# Substitutions in a nanobody against a DUF1801 domain-containing protein

Target, an archaeal DUF1801 domain-containing protein: MNQGDSMKNESLLSIWIEAKEVIEPLCEGLPVLTDEPGDWRVETPSGRPFITLRIQKSHVGLYLLPMYYHPHIRPQSMDAYLKGKSTFRFVRTKPLPVDGIQDIIERARAMIGTY

Starting nanobody (VHH): QVQLVESGGGPVEAGGSLRLSCAASGRNASSYVMAWFRQAPGKEREFLSVLSRKGSLLSIADSVKGRFTMSRDPAKITVYLQMNGLKPEDTAVYYCAATKYLIIDVMRSPSGYDDWGQGTQVTVSS

A model of the two together, with the target as the first chain:
Amino acid sequence: MNQGDSMKNESLLSIWIEAKEVIEPLCEGLPVLTDEPGDWRVETPSGRPFITLRIQKSHVGLYLLPMYYHPHIRPQSMDAYLKGKSTFRFVRTKPLPVDGIQDIIERARAMIGTY
Amino acid sequence: QVQLVESGGGPVEAGGSLRLSCAASGRNASSYVMAWFRQAPGKEREFLSVLSRKGSLLSIADSVKGRFTMSRDPAKITVYLQMNGLKPEDTAVYYCAATKYLIIDVMRSPSGYDDWGQGTQVTVSS
């Protein structure tokens, strides 16, 4: 592994840490299935997926199942980060949209039990 | 936007230690990413260290790794720089900087930060 690969991993971990710090307080009381550096997964109380925050090859992915079933909860400010129906991708070259993340996680939490 | 005030600088002998503080104030100051930089006379600002909003280490310059330690208070409005084993080449004005919207590719560059303190002078005598 050369130094270039190590620098990429450090950068993605920084994004993951920052995103988790925003999201984790909003998930208080929910079951945590996985809690490892670069892989954090939260479920609803009934055991359905809620949030997955994972380091991928070139980005940090935020998978949010409530958004798949309730796309209206997504604020416009998050459109630039969207991939597909249920995933946001965060990269080293764009600002982490901390206000938008907080907004959509709060809205998604209100959807627990409706999907 | 936040207001930043550094303190704790001063003269110190080589091999000595100093602890710098930077107090942030303003709306949502606890939600900002904060970093330390320094600027020696005639040189550009040099990155030292950056912590996450909750105080996790995101990056530290190799030139000070093992000697300098950055930390953040529990209320998240103050960051510290503990400097040990000081050398004359550490003589500089030390600045804290902050941003709400961090871009990782520029977290080690002054351009990555929107708010700056006035600086505090550290002078290391030989």

The site combines a helical face of the target, running from E10 to V22, with the loop R92 to P97 and the helix residues V98 and D99 just beyond it. Residues are numbered sequentially along each chain, without an antibody numbering scheme. All structures and binding effects described here are predicted by computation, and none is measured in a laboratory.

In the starting design, the binder's CDR2 meets the helical face: S52 and K54 hydrogen-bond to target E21, R53 forms a salt bridge with E18, and L58 rests against S14, I17 and E18. The binder's CDR3 follows the target loop, making backbone hydrogen bonds to R92 and L96, while its K100 and Y101 engage target D99.

## Trial 1: Y101→F

Given Y101→F, predicted binding to the target stays about level. This CDR3 substitution removes the hydroxyl and with it the hydrogen bond to target D99, leaving a ring that only grazes P95. Elsewhere, binder L58 gains a backbone hydrogen bond to target S14. The tyrosine's bond seems to be worth little, perhaps because water can satisfy the aspartate just as well. The starting design remains the best so far.

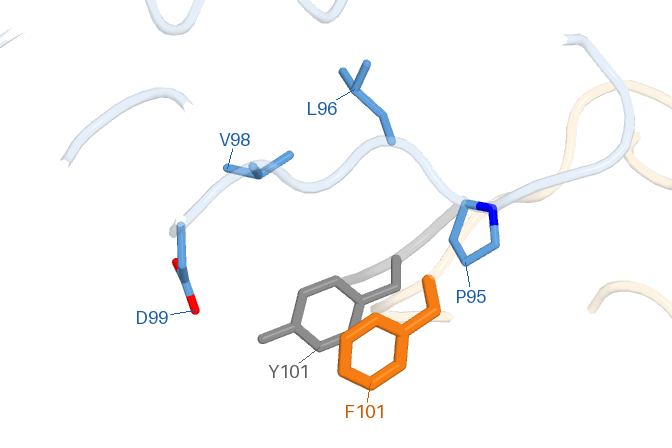
Y101→F near target P95, L96, V98 and D99, with the old side chain in gray, the new one in orange and target residues in blue. Here and below, any dashes link polar atoms that lie close in one sampled model; the text counts only contacts that most of the models share.

## Trial 2: R53→L

The R53→L variant's predicted affinity is far lower than that of the best design so far. In CDR2, R53 holds target E18 through a salt bridge and a backbone hydrogen bond. With leucine, the complex cannot be modelled reliably, so there are no new contacts to compare. A plausible reading is that this acidic face needs the long, positively charged side chain. R53 stays.

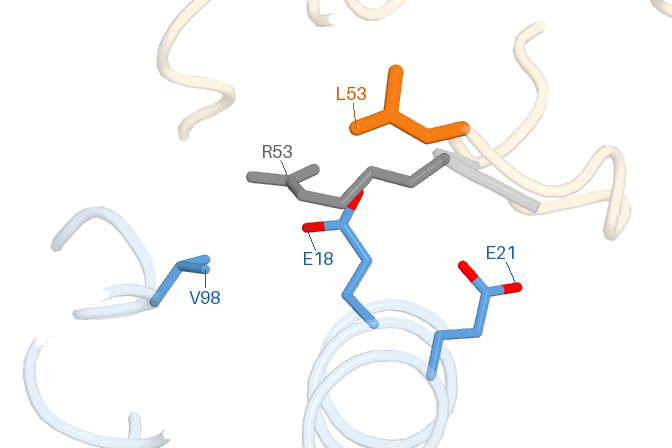
R53→L with target E18, E21 and V98.

## Trial 3: V33→K

If V33→K is made, the binder is expected to bind worse. The CDR1 valine only brushes target E18, whereas lysine lies against it and forms a salt bridge. However, binder R53 loses both its salt bridge and its backbone hydrogen bond to E18, and K54 loses its backbone bond to E21. The L58 backbone bond to target S14 appears but does not compensate. The lysine seems to compete for a glutamate that already has a partner, and it is not kept.

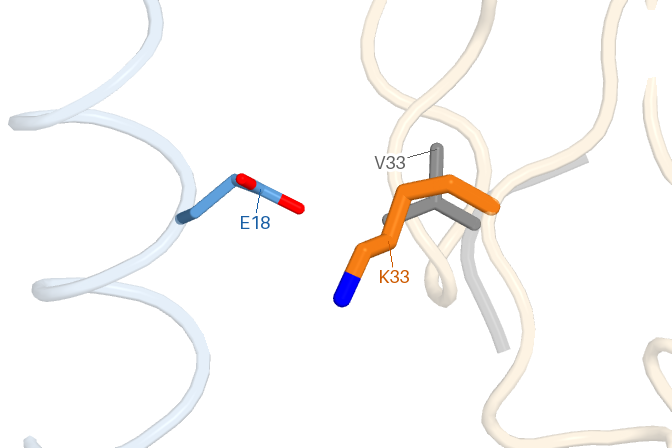
V33→K beside target E18.

## Trial 4: L102→W

As far as predicted binding goes, L102→W is strongly detrimental. L102 lies in CDR3, where its main chain hydrogen-bonds to that of target L96. The tryptophan variant yields no dependable binding arrangement. The large indole may not fit beside the target helix while that backbone bond is held, although no contacts are available to confirm this. Leucine is retained.

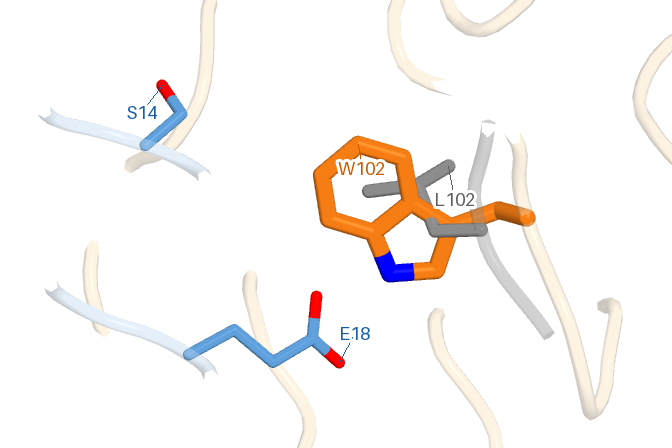
L102→W with target S14 and E18.

## Trial 5: K54→R

Modelled binding is essentially unchanged by K54→R. Arginine preserves this CDR2 residue's backbone hydrogen bond and its packing with target E21, and also reaches P25. Both side chains are long and basic, and the hydrogen bond survives the exchange, which may explain the tolerance. The extra reach brings no clear benefit, so K54 stays.

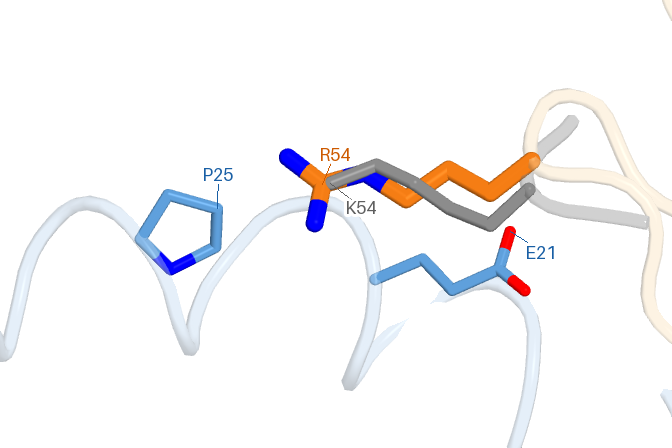
K54→R beside target E21 and P25.

## Trial 6: L58→I

Compared with the best design so far, the L58→I variant has a much lower computed affinity. The CDR2 leucine sits against target S14, I17 and E18, but the isoleucine variant cannot be placed on the target with any certainty. The two residues have the same size and similar hydrophobicity, so shape is the likely issue: isoleucine branches closer to the backbone and may fit the helix surface poorly. L58 is kept.

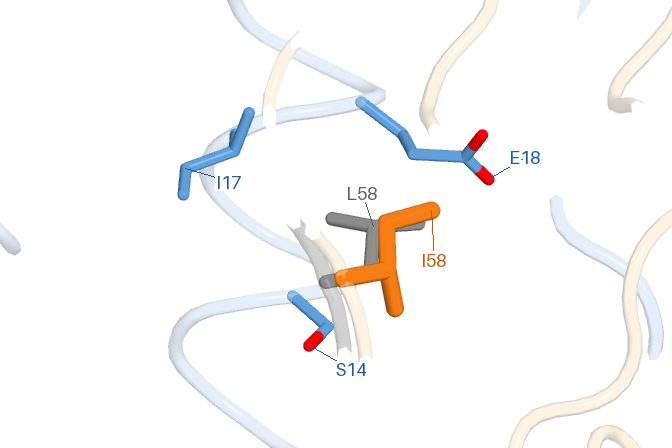
L58→I with target S14, I17 and E18.

## Trial 7: V33→Y

With V33→Y, the binder is predicted to bind the target less well. Tyrosine replaces valine's glancing contact with packing and a hydrogen bond to target E18, and the L58 backbone bond to S14 appears again. The cost is the binder's R53 salt bridge to E18, its K54 backbone bond to E21 and its K100 salt bridge to D99. As with lysine, a large side chain here seems to reach E18 by disturbing its neighbors. The substitution is set aside.

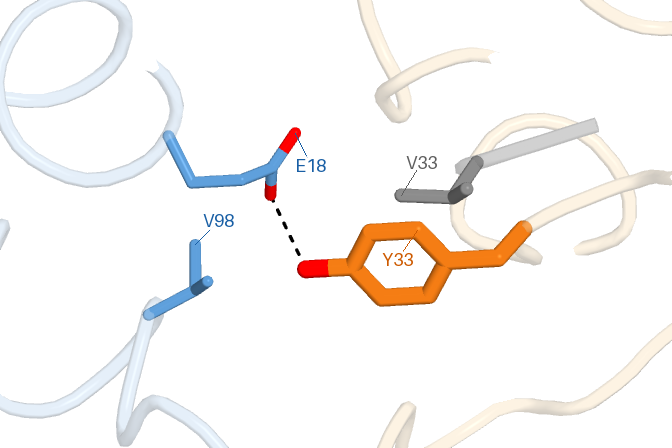
V33→Y with target E18 and V98.

## Trial 8: L102→S

In terms of predicted binding, L102→S is roughly neutral. Serine keeps the main-chain bond to target L96 and adds a hydrogen bond to E18. Binder L58 gains its backbone bond to S14, while R53 loses its backbone bond to E18 and K100 its salt bridge to D99. Together with the tryptophan result, this suggests that position 102 works mainly through its backbone and tolerates shrinking better than growing. The starting design is still the best so far.

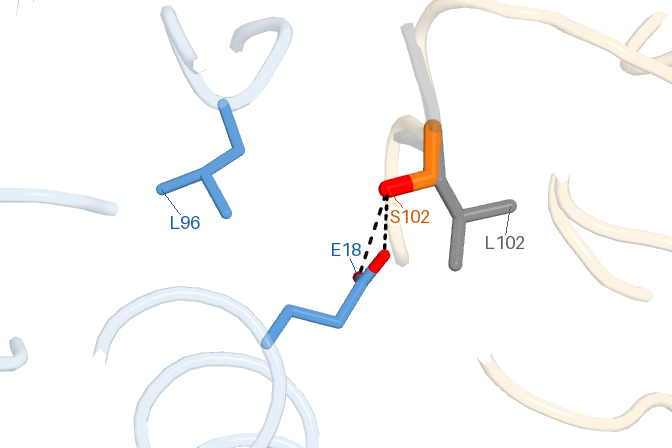
L102→S with target E18 and L96.

## Trial 9: T99→V/Y101→N

Given T99→V/Y101→N, predicted binding rises sharply. Both substitutions are in CDR3. Binder position 99 has no persistent target contact as either threonine or valine. At 101, asparagine gives up tyrosine's hydrogen bond to target D99, settles against L96 and hydrogen-bonds to the backbone of V98.

A short amide is well suited to meeting the target's main chain at close range. Valine could also help by shaping CDR3 from within, and since neither substitution is tested alone, the credit cannot be divided. The pair becomes the best design so far.

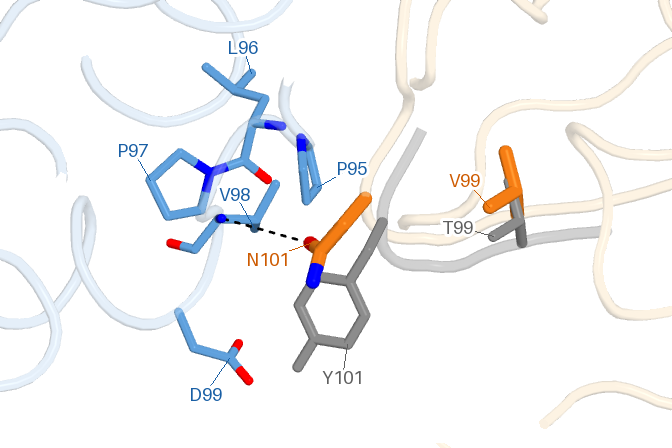
T99→V/Y101→N with target P95, L96, P97, V98 and D99.

## Trial 10: L58→P/I103→V

The L58→P/I103→V variant's modelled affinity falls far below that of the best design so far. In CDR3, valine preserves isoleucine's contacts with target T93, K94 and P95. In CDR2, proline loses leucine's packing against S14 and I17; binder L57 instead meets S14 and E18, and R53 loses its backbone bond to E18. A CDR2 reshaped by proline is the likelier cause, consistent with the earlier sensitivity of position 58, but the valine's share is unknown. Neither is carried forward.

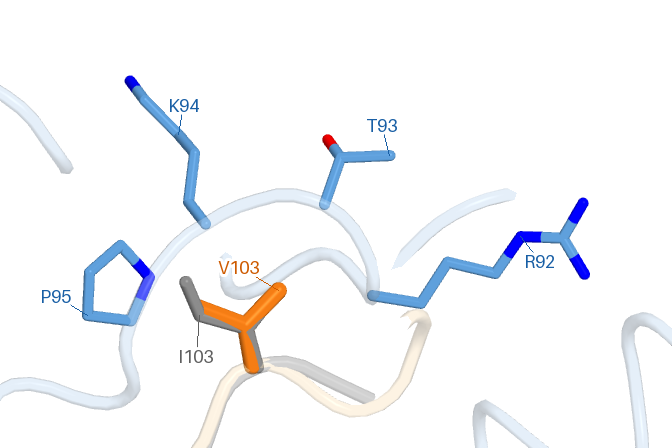
I103→V with target R92, T93, K94 and P95.

## Trial 11: V33→T

If V33→T is made, the binder is expected to bind better. Threonine has nearly valine's shape, with a hydroxyl in place of a methyl, and turns the faint contact with target E18 into packing and a hydrogen bond. Binder K100 also gains contact with target V98, and L102 with E18. Unlike lysine and tyrosine, threonine costs no existing interaction, probably because it needs no extra room. T33 joins V99 and N101 in the best design so far.

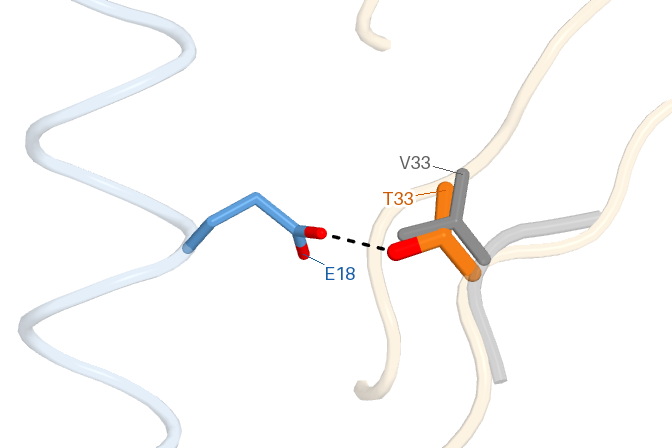
V33→T beside target E18.

## Trial 12: S31→N

For predicted binding, S31→N is about neutral. The CDR1 serine has no lasting contact with the target, and asparagine only just reaches V98. The position appears too peripheral for this small polar exchange to matter, and S31 stays.

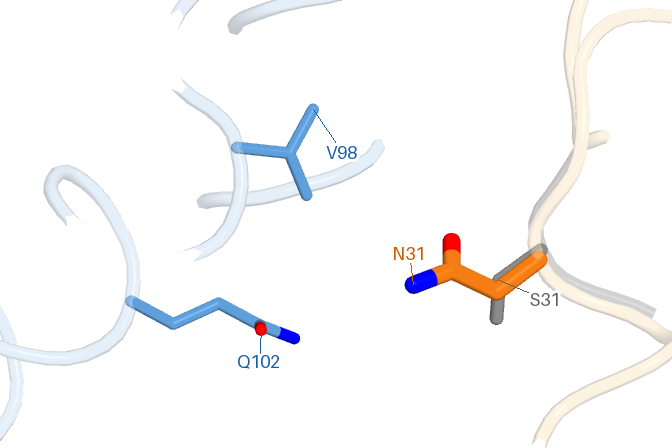
S31→N with target V98 and Q102.

## Trial 13: N101→D

Computed binding drops steeply with N101→D. Aspartate still lies against target L96 and hydrogen-bonds to the V98 backbone, so the local contacts do not explain the result. The losses are in CDR2, where R53, which in the best design so far also reaches target E21 and V22, loses its backbone bond to E21 and its packing with both. A negative charge may be costly to bury near target D99, a problem that tyrosine, phenylalanine and asparagine all avoid. N101 is retained.

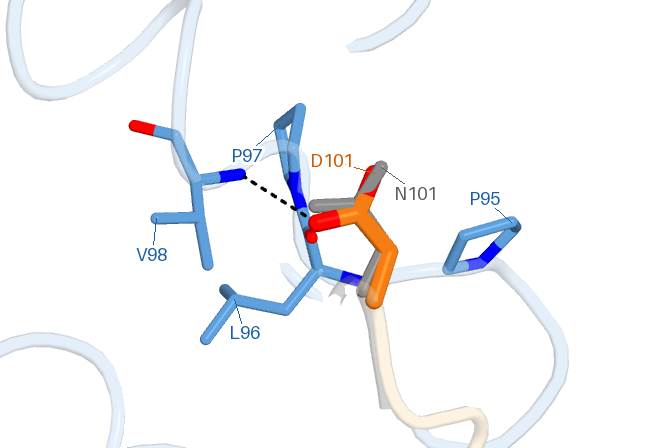
N101→D with target P95, L96, P97 and V98.

## Trial 14: S56→K

The predicted affinity of the S56→K variant is about the same as that of the best design so far. The CDR2 serine makes only light contact with target I17 and E21. Lysine rests against I17 but forms no salt bridge with E21, which suggests that adding positive charge near this acidic face is not enough by itself. S56 stays.

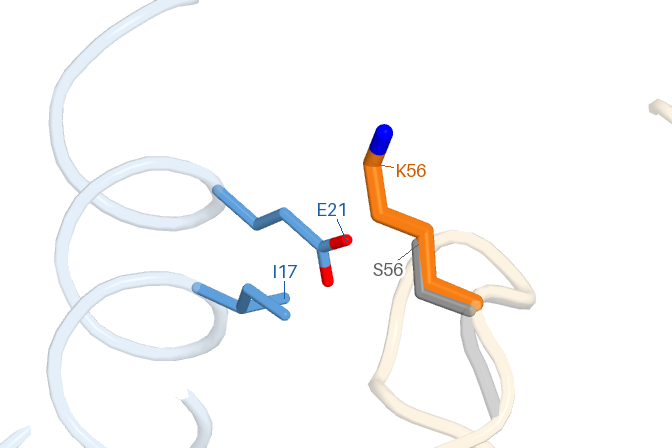
S56→K with target I17 and E21.

## Trial 15: R53→Y/K100→I

With R53→Y/K100→I, the binder is predicted to bind far worse. In CDR2, R53 supplies the salt bridge to target E18, backbone bonds to E18 and E21, and packing against E21 and V22. In CDR3, K100 lies against target V98 and pairs with D99. Removing both charges leaves no trustworthy model of the complex. Since R53→L is already very damaging alone, losing the arginine could be sufficient, and the effect of K100→I remains unresolved. Both are dropped.

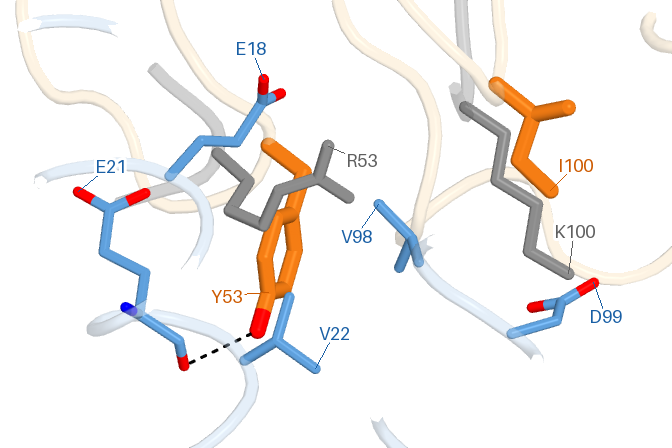
R53→Y/K100→I with target E18, E21, V22, V98 and D99.

## Trial 16: I104→G

As far as predicted binding goes, I104→G is beneficial. The CDR3 isoleucine sits against target S11, S14, I15 and R92. Glycine gives up that packing, but keeps the main-chain bond to R92 and adds a backbone hydrogen bond to S11. Binder S59 now touches and hydrogen-bonds to target E10, and L102 shifts its packing from E18 to S14. Removing the side chain seems to let the binder settle closer to this end of the helix. G104 is carried forward.

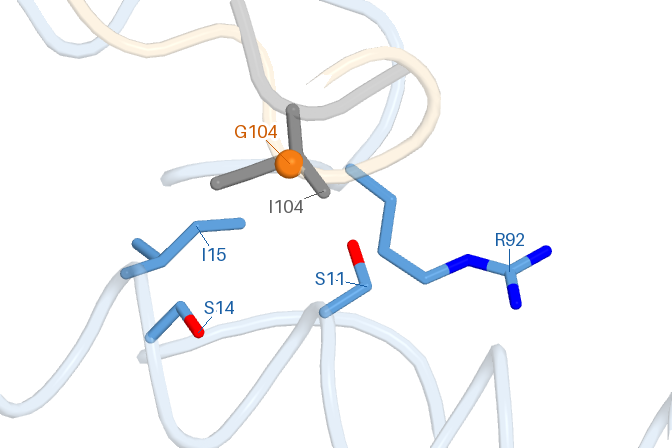
I104→G with target S11, S14, I15 and R92.

## The final design

The best design overall carries V33→T/T99→V/Y101→N/I104→G. It is predicted to bind far better than the starting nanobody, and its interface is modelled with confidence.

Final sequence: QVQLVESGGGPVEAGGSLRLSCAASGRNASSYTMAWFRQAPGKEREFLSVLSRKGSLLSIADSVKGRFTMSRDPAKITVYLQMNGLKPEDTAVYYCAAVKNLIGDVMRSPSGYDDWGQGTQVTVSS

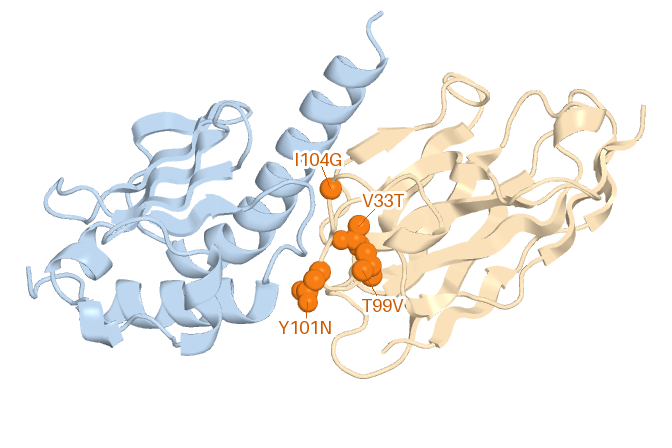
The whole final complex, with the target in pale blue, the binder in pale orange and the side chains that differ from the start as orange spheres.

## What this target wants from a binder

On the helical face, the predictions favor arginine at binder position 53 to pair with target E18, supported by a small hydrogen-bonding threonine at 33. Binder S52, K54 and S56 hydrogen-bond to target E21, and leucine is the preferred shape at 58, against S14 and I17. In the final model, binder S59, M107 and R108 also engage target E10, although these positions are untested.

Along the target loop, the predictions favor a CDR3 that fits closely, backbone to backbone. Binder positions 102, 104 and 105 bond to the main chain of target L96 and R92, with leucine or serine tolerated at 102 and glycine preferred to isoleucine at 104. I103 covers target T93 to P95, while K100 and D105 pair with target D99 and R92, respectively. At 101, the favored residue is a neutral asparagine that reaches the target's V98 backbone, accompanied by valine at binder position 99.

The predictions argue against replacing R53 or L58, placing large side chains at 33 or 102, and putting a negative charge at 101. The exchanges tried at 31, 54 and 56 make little difference. Overall, they favor new contacts that leave the existing hold on target E18 and E21 intact.